# Fitting a minibinder to a strand and helix of a DNA repair methyltransferase

An exposed protein strand poses a chemical problem: its backbone groups are already satisfied by water, so a binder must replace those hydrogen bonds while also accommodating the surrounding side chains. The site studied here, on the methylated-DNA--protein-cysteine methyltransferase from Bdellovibrionales, combined such a strand with loops and a helix bearing both small nonpolar and long polar residues. All structures and binding outcomes below were computed predictions, not measurements.

Target sequence: MMKVQRKINSAVGVIYLVASEKYLHGIFWKDQKIQKEEAASSAHSSASKILDKTECQIGEYLAGKRQEFNIPIQMDGTAFQKRVWARLAQIPYGETRSYKDIAKELKDANASRAVGTANGRNPISLIVPCHRVISSDGTMGGYAGGLSIKEMLLNLEKTNMKKTGKLK

Starting minibinder, 84 residues: MPFELERFPPDQLEAALAEAARLARRYGFSEETEALGRDALRDNLRSGATVELGVDERGYLVLLIDDPNAPEPTFIQIPRNPNR

Here is the predicted structure of the unmutated complex.
Amino acid sequence: MMKVQRKINSAVGVIYLVASEKYLHGIFWKDQKIQKEEAASSAHSSASKILDKTECQIGEYLAGKRQEFNIPIQMDGTAFQKRVWARLAQIPYGETRSYKDIAKELKDANASRAVGTANGRNPISLIVPCHRVISSDGTMGGYAGGLSIKEMLLNLEKTNMKKTGKLK
Amino acid sequence: MPFELERFPPDQLEAALAEAARLARRYGFSEETEALGRDALRDNLRSGATVELGVDERGYLVLLIDDPNAPEPTFIQIPRNPNR
Repeated sequence: MMKVQRKINSAVGVIYLVASEKYLHGIFWKDQKIQKEEAASSAHSSASKILDKTECQIGEYLAGKRQEFNIPIQMDGTAFQKRVWARLAQIPYGETRSYKDIAKELKDANASRAVGTANGRNPISLIVPCHRVISSDGTMGGYAGGLSIKEMLLNLEKTNMKKTGKLK
Repeated sequence: MPFELERFPPDQLEAALAEAARLARRYGFSEETEALGRDALRDNLRSGATVELGVDERGYLVLLIDDPNAPEPTFIQIPRNPNR
């Protein structure tokens, strides 16, 4: 299965999307040096559909108009990384968890630092919400796209979650 | 709320397909989601991988794939209706 990359501009800067015919594989803040979409054969036209839909949904999310992504994804990683990423995906829009919270959910309460490392290696930013994980003391921790973007994403979600939370 | 996965070794493709069909009925998966799920189960179990299969709190179909002969294990997540 061949992957192709698309470079897009967004409200938070340049984003690099990586997809195959059936799945989105990445949302990155740096060029992955993967075959560019425009150079790919016509056999990758299905990847273009996934990339189009992802670009559209990222735009909606950054405008505060989308809270969940509707994109099939596939990620490769160690068994531990996969379990961390699966738990990240469960963190609701507008909420945060600590690295310790995630470690406890994995039934390995001593793994907070390893959770942080796995969180930072998340290949699909935004959709797998690694930005929603912060330190137990409420400080930001790290973020692959930089702390300025992490703070913007958290503020975006907090603002739009308050509207949803008031209705409930 | 617990997120539970059921484990299927490579020789249990038919059981995995039956469980995927049961989940599709319970959670109302689109035809596209069902097809992606079946394809992922067939491709990975037939190639010798073990697959853990379930539905997350959002209603997304989740596959955790452990192929001892692949360089990296795989995580697949498919929305209930990827076309809306």

The binder's fourth strand, residues 73 to 78, paired with target Ile73, Met75 and Gly77. On one side, the binder met the target helix carrying Lys82, Ala86 and Gln90. Elsewhere, its tail crossed the target loop around Pro72, and its Asp39 formed a salt bridge with target Lys22. Every mutation was made in the binder, and each trial was compared with the working design, the best found up to that point.

## The strands and loop facing the target helix

Trial 1 combined Leu5Lys and Glu57His. Leu5 had no steady contact with the target, while Glu57 made a backbone hydrogen bond to target Gln90. The variant ranked lower and was set aside. Lys5 also lacked steady contact, and His57 merely packed against Gln90. Binder Asp56 lost its hold on that glutamine, and binder Ile65 lost a backbone hydrogen bond to target Lys82. This loosening along the helix may have been the cost, though neither mutation was tested alone.

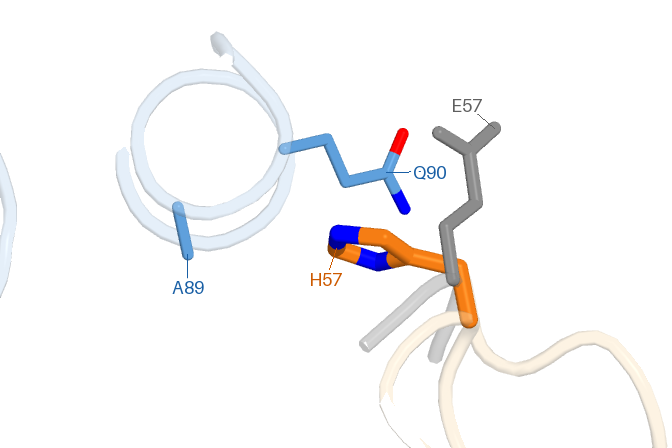
Glu57His near target Ala89 and Gln90, with the old side chain in gray, the new one in orange and target residues in blue. In every panel, a dashed line is a polar contact in that particular model; only those that persist from model to model count as bonds in the text.

Trial 2 introduced Tyr60Phe and Leu64Phe. Tyr60 had hydrogen-bonded to the backbone of target Phe69, and Leu64 had only grazed target Lys82. The calculation favored the pair, and both entered the working design. Phe60, lacking the hydroxyl, hardly reached Phe69, whereas Phe64 packed against target Lys82 and Ala86. A broad ring can cover an alanine and the hydrocarbon stem of a lysine, which plausibly outweighed the lost hydrogen bond, although the two effects were not separated.

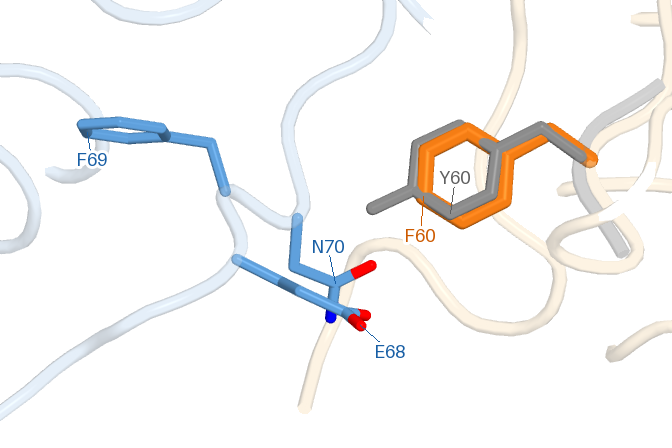
Tyr60Phe beside target Glu68, Phe69 and Asn70.

## The binder's tail and the target loops

Trial 3 paired Asp39Gln with Pro79Tyr. Asp39 had supplied the salt bridge to target Lys22, and Pro79 had rested on target Asn70, Ile71 and Pro72. This variant ranked far lower and was dropped. It had no reliable predicted pose, so its contacts could not be read. Removing the charge or replacing a compact, rigid ring with a bulky one could each have been responsible.

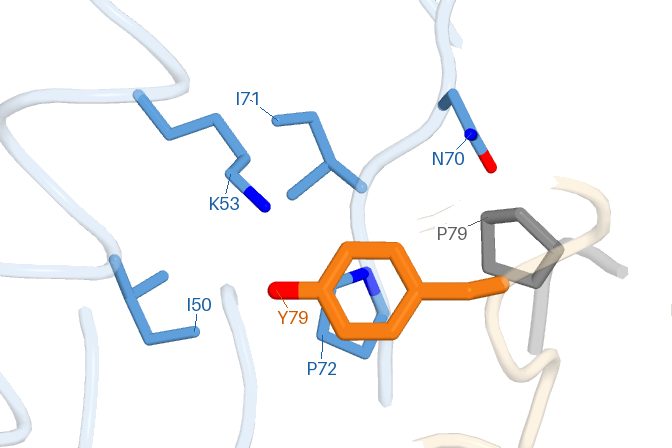
Pro79Tyr with target Ile50, Lys53, Asn70, Ile71 and Pro72.

In trial 4, Glu72Asp shortened a side chain that packed on target Gly77, and Asn83Pro replaced one that brushed target Lys53 and Asn70. The calculation strongly disfavored the combination. Asp72 made only slight contact with target Asp76. Pro83 packed on Lys53 and Asn70, but its binder neighbors Pro82 and Arg84 lost their respective backbone hydrogen bonds to those residues. Proline may have constrained the tail unsuitably, though the shorter acid could also have contributed.

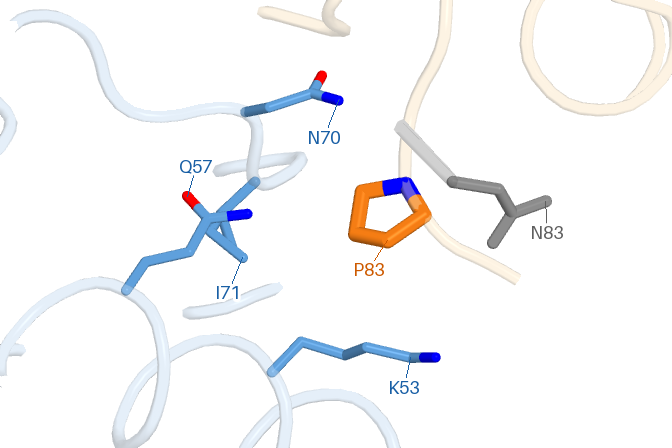
Asn83Pro among target Lys53, Gln57, Asn70 and Ile71.

## Along the target helix

Trial 5 tested Met1Pro, at a terminus that only skimmed target Arg87. The ranking was essentially unchanged, and methionine stayed. Pro1 made no steady contact, suggesting that the original touch had contributed little.

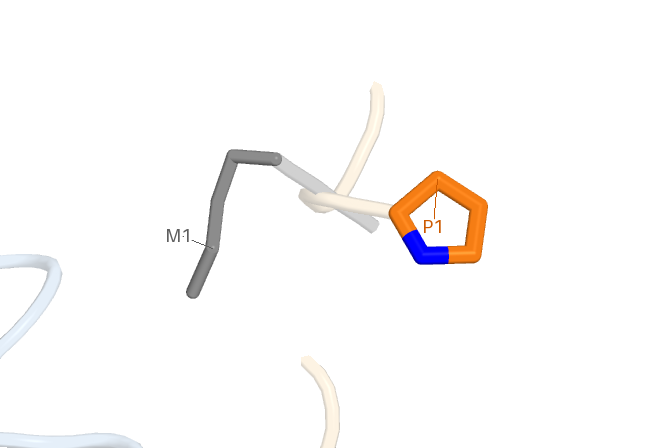
Met1Pro, with the old binder laid onto the new pose and no target residue near enough to draw.

Trial 6 made Glu57Asp and Arg58Val. The backbone of Glu57 had bonded to target Gln90, and Arg58 had packed on target Ala89. Together they were expected to hurt binding considerably and were not kept. Asp57 preserved the hydrogen bond, Val58 lay only lightly against Gln90, and binder Glu72 gained a hydrogen bond to the backbone of target Gly77. The lost Ala89 packing hardly explained so large a drop. Branched valine might have suited this loop's shape poorly.

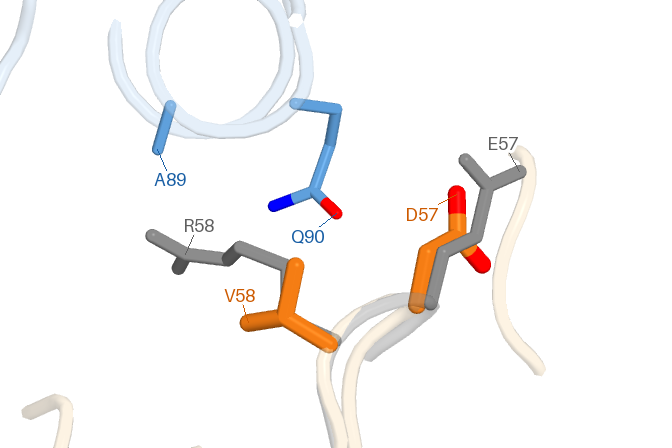
Glu57Asp and Arg58Val near target Ala89 and Gln90.

Trial 7 combined Pro9Glu, at a position without steady target contact, and Gln77Trp, in the pairing strand. Gln77 had packed on target Ile73 and shared a backbone hydrogen bond with it. The variant ranked higher and became the working design. Glu9 remained out of steady contact, while Trp77 kept both interactions and reached target Ala86 and Ala89. Its large ring probably covered nonpolar surface between the target's strand and helix, although Glu9 could have helped indirectly. The gain came despite binder Asp56 and Glu57 losing their hydrogen bonds to target Gln90.

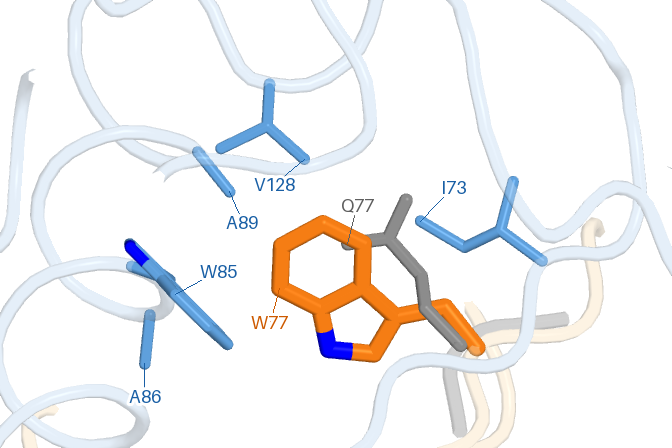
Gln77Trp among target Ile73, Trp85, Ala86, Ala89 and Val128.

## The chain ends and the central strands

Trial 8 changed both termini with Met1Phe and Arg84Ile. Met1 by then packed on target Arg83, and Arg84 lay loosely by target Arg66 and Asn70. The calculation disfavored this pair, leaving the working design intact. Phe1 packed on target Ala86 instead, and Ile84 only brushed target Lys53 and Asn70. Neither change was isolated, and these small shifts offered no clear explanation.

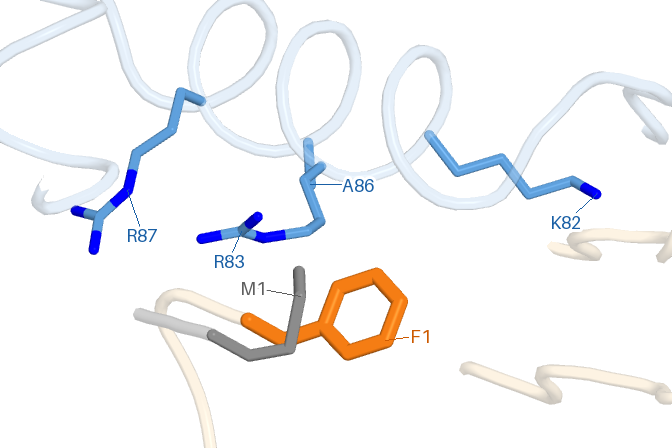
Met1Phe beside target Lys82, Arg83, Ala86 and Arg87.

Trial 9 tried Arg84Ile again, this time with Ile76Thr. Arg84 had the same faint contacts, and Ile76 had packed on target Tyr23 and Gln74. The variant ranked about level and was not adopted. Thr76 retained Tyr23 and hydrogen-bonded to Gln74, as suits a branched side chain with a hydroxyl. Ile84 packed on target Ile50, Lys53 and Pro72, and binder Asn83 gained a backbone hydrogen bond to Lys53. This cast some suspicion on Phe1 in the preceding trial, though gains and losses here might simply have cancelled.

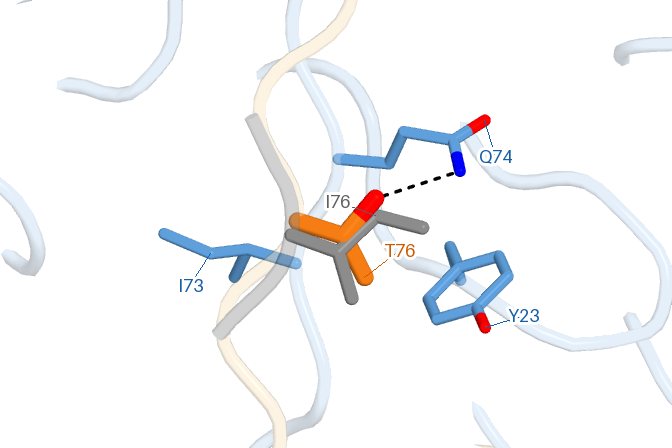
Ile76Thr beside target Tyr23, Ile73 and Gln74.

Trial 10 made Ile65Lys in the binder's third strand, where isoleucine scarcely touched target Lys82. The predicted result was a much lower rank, and it was discarded. Lys65 had no steady target contact, and binder Trp77 lost its packing on target Ala86. New links, a backbone hydrogen bond from binder Met1 to target Gln90 and a salt bridge from binder Asp43 to target Lys22, did not compensate. Isoleucine may have supported the binder's own fold, a job poorly suited to a flexible, charged residue.

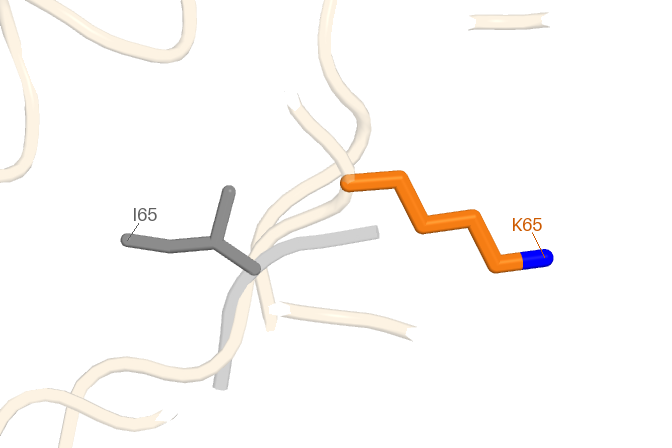
Ile65Lys, with the old binder laid onto the new pose and no target residue within drawing range.

In trial 11, Phe3Glu replaced a ring that just reached target Gln90. The calculation showed no real preference, so phenylalanine remained. Glu3 had no steady contact, while binder Trp77 gained packing on target Trp85. The ring apparently mattered little in this design.

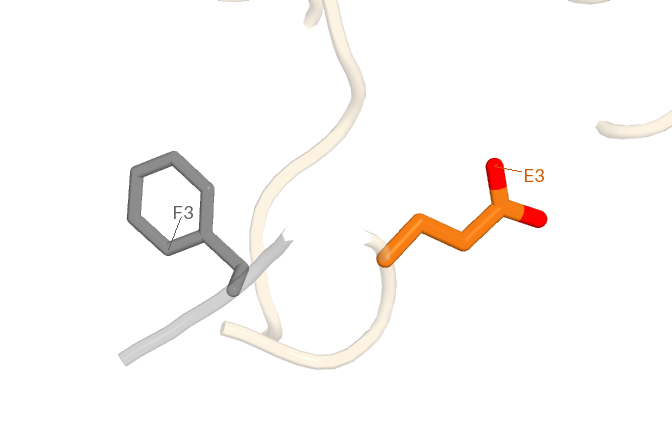
Phe3Glu, with the old binder laid onto the new pose and no target residue close enough to show.

Trial 12 joined Ile78Met with Asn83Gln. Ile78 had packed on target Tyr23, and Asn83 had grazed target Lys53 and Asn70. The pair was expected to hurt binding and was left behind. Both new residues kept the same contacts, which therefore did not explain the result. Methionine's greater flexibility in a strand was one possible cause.

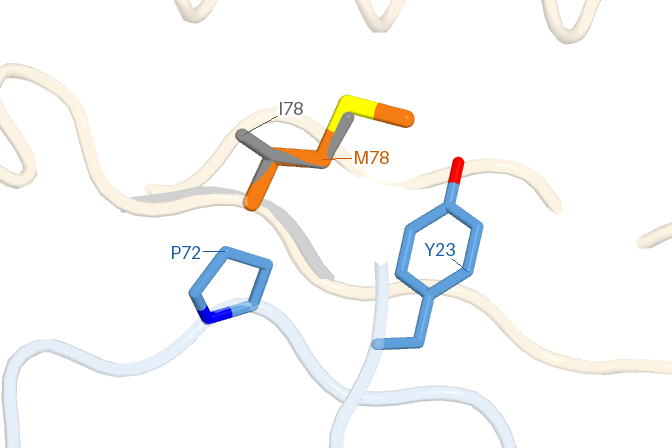
Ile78Met next to target Tyr23 and Pro72.

Trial 13 introduced Arg58Glu and Pro79Glu. Arg58 now only skimmed target Ala89 and Gln90, while Pro79 still sat on target Asn70, Ile71 and Pro72. The variant was heavily disfavored by the calculation and set aside. No dependable pose emerged, as had happened with the other replacement of Pro79. That pointed to the proline's shape and rigidity, but each replacement had a companion mutation, and Arg58 had also been changed in an earlier steep drop.

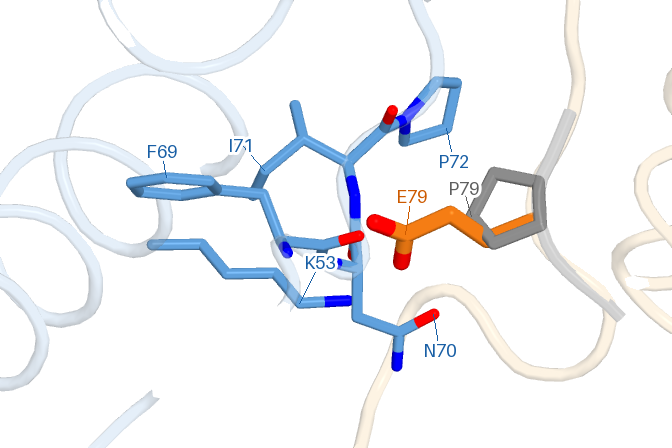
Pro79Glu, with the variant laid onto the earlier design's pose, near target Lys53, Phe69, Asn70, Ile71 and Pro72.

## The helix face and the strand beside it

Trial 14 tested Pro2Tyr, where proline had packed on target Arg87 and Gln90. It ranked lower, and proline stayed. Tyr2 touched target Ala86 instead, suggesting that the larger ring could not occupy proline's place against the helix.

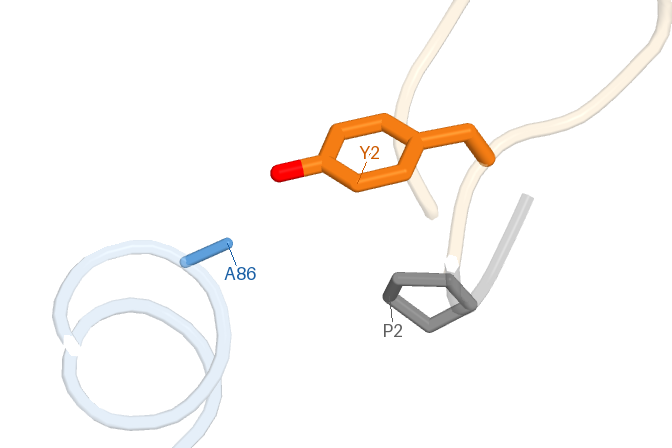
Pro2Tyr near target Ala86, with the old binder laid onto the new pose.

Trial 15 made Pro73Gly at the start of the pairing strand. Pro73 had shared a backbone hydrogen bond with target Gly77, and had both packed on target Lys82 and bonded to it through the backbone. The mutation was expected to help binding and joined the working design. Gly73 kept the Gly77 bond but gave up Lys82. Meanwhile, binder Phe3 packed on target Ala86, and binder Asp56 regained its hydrogen bond and packing with target Gln90. Glycine's freedom may have let the binder settle better along the helix.

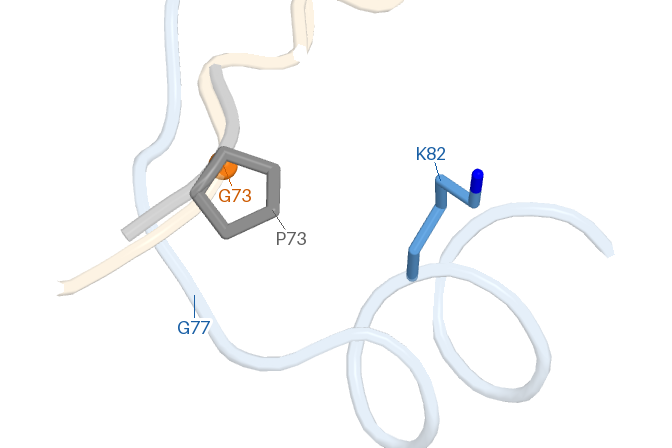
Pro73Gly beside target Gly77 and Lys82.

Trial 16 introduced Phe75Ile. Phe75 had paired with the backbone of target Met75 and packed on target Met75, Asp76, Gly77, Lys82 and Trp85. The ranking barely moved, and phenylalanine was retained. Ile75 kept the backbone bond but packed only on Lys82. Binder Pro2 and Phe3 left target Ala86, and binder Glu52 lost a salt bridge to Lys82, while binder Ile65 gained a backbone hydrogen bond to it. Backbone pairing may have mattered more here than the ring's broad coverage.

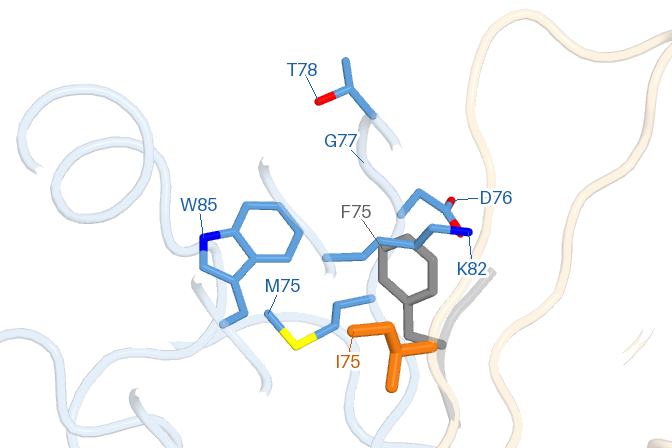
Phe75Ile among target Met75, Asp76, Gly77, Thr78, Lys82 and Trp85.

Trial 17 tried Pro2Ser, with proline now resting on target Ala86, Arg87 and Gln90. The calculation disfavored it, so it was not carried forward. Ser2 made no steady contact. Binder Met1 left target Arg83, binder Phe3 left Ala86, and the salt bridge to target Lys82 passed from binder Glu52 to Asp66. Since both a larger and a smaller replacement ranked lower, proline probably offered a useful mix of compact packing and rigidity.

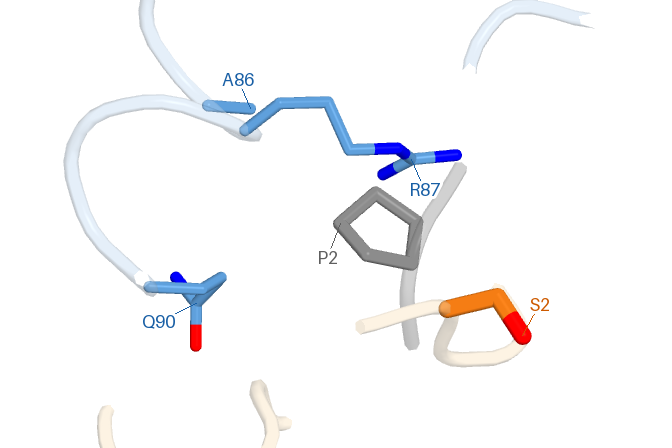
Pro2Ser near target Ala86, Arg87 and Gln90.

Trial 18 made Asp56Ser, replacing a residue that hydrogen-bonded to and packed on target Gln90. This was expected to hurt binding, and aspartate stayed. Ser56 hardly reached Gln90, and a new salt bridge from binder Arg58 to target Glu68 did not make up the difference. Binder contacts from Pro2, Phe3 and Glu52 also fell away, but those same losses had been tolerated with Phe75Ile. Serine's shorter reach to the glutamine amide was thus a likelier cause.

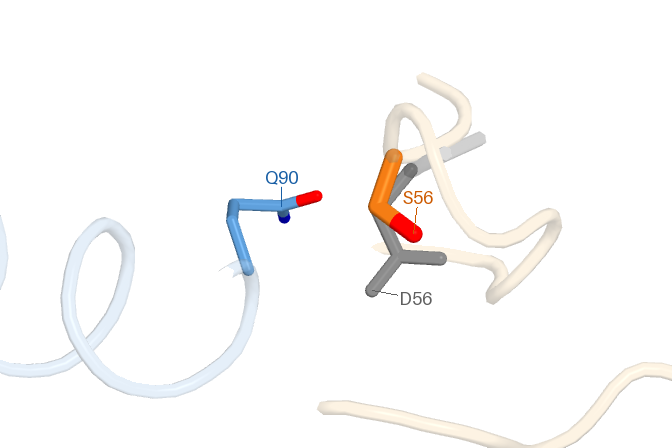
Asp56Ser beside target Gln90.

## The whole interface

The best design overall came from trial 15 and carried Pro9Glu, Tyr60Phe, Leu64Phe, Pro73Gly and Gln77Trp. It ranked far higher than the starting design, and its interface was predicted with confidence.

Final sequence: MPFELERFEPDQLEAALAEAARLARRYGFSEETEALGRDALRDNLRSGATVELGVDERGFLVLFIDDPNAPEGTFIWIPRNPNR

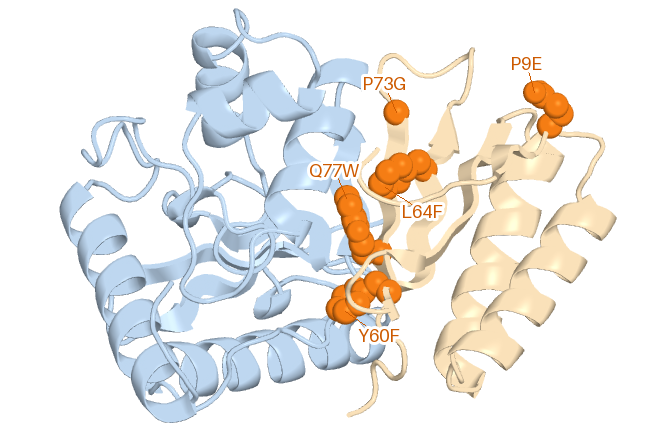
The final complex, with the target in pale blue, the binder in pale orange and side chains that differ from the start as orange spheres.

The predictions favored a binder strand paired through positions 73, 75 and 77 with target Gly77, Met75 and Ile73. Glycine was preferred to proline at binder position 73, and either phenylalanine or isoleucine served at 75. Large aromatics at binder positions 64 and 77, covering target Lys82 and the surface from Ile73 to Ala86 respectively, belonged to favored designs, although each arrived with a second mutation. Along the target helix, the calculation preferred a compact proline at binder position 2 and an aspartate at 56 to reach target Gln90.

The predictions also argued against lysine in place of binder Ile65, despite that residue's slight contact with the target. Less certainly, because the evidence came from paired mutations, they favored keeping binder Pro79 on the target loop, Asp39 opposite target Lys22, Ile78 against target Tyr23 and Arg58 in its loop, and avoiding proline at binder position 83, where the neighboring backbone bonded to the target.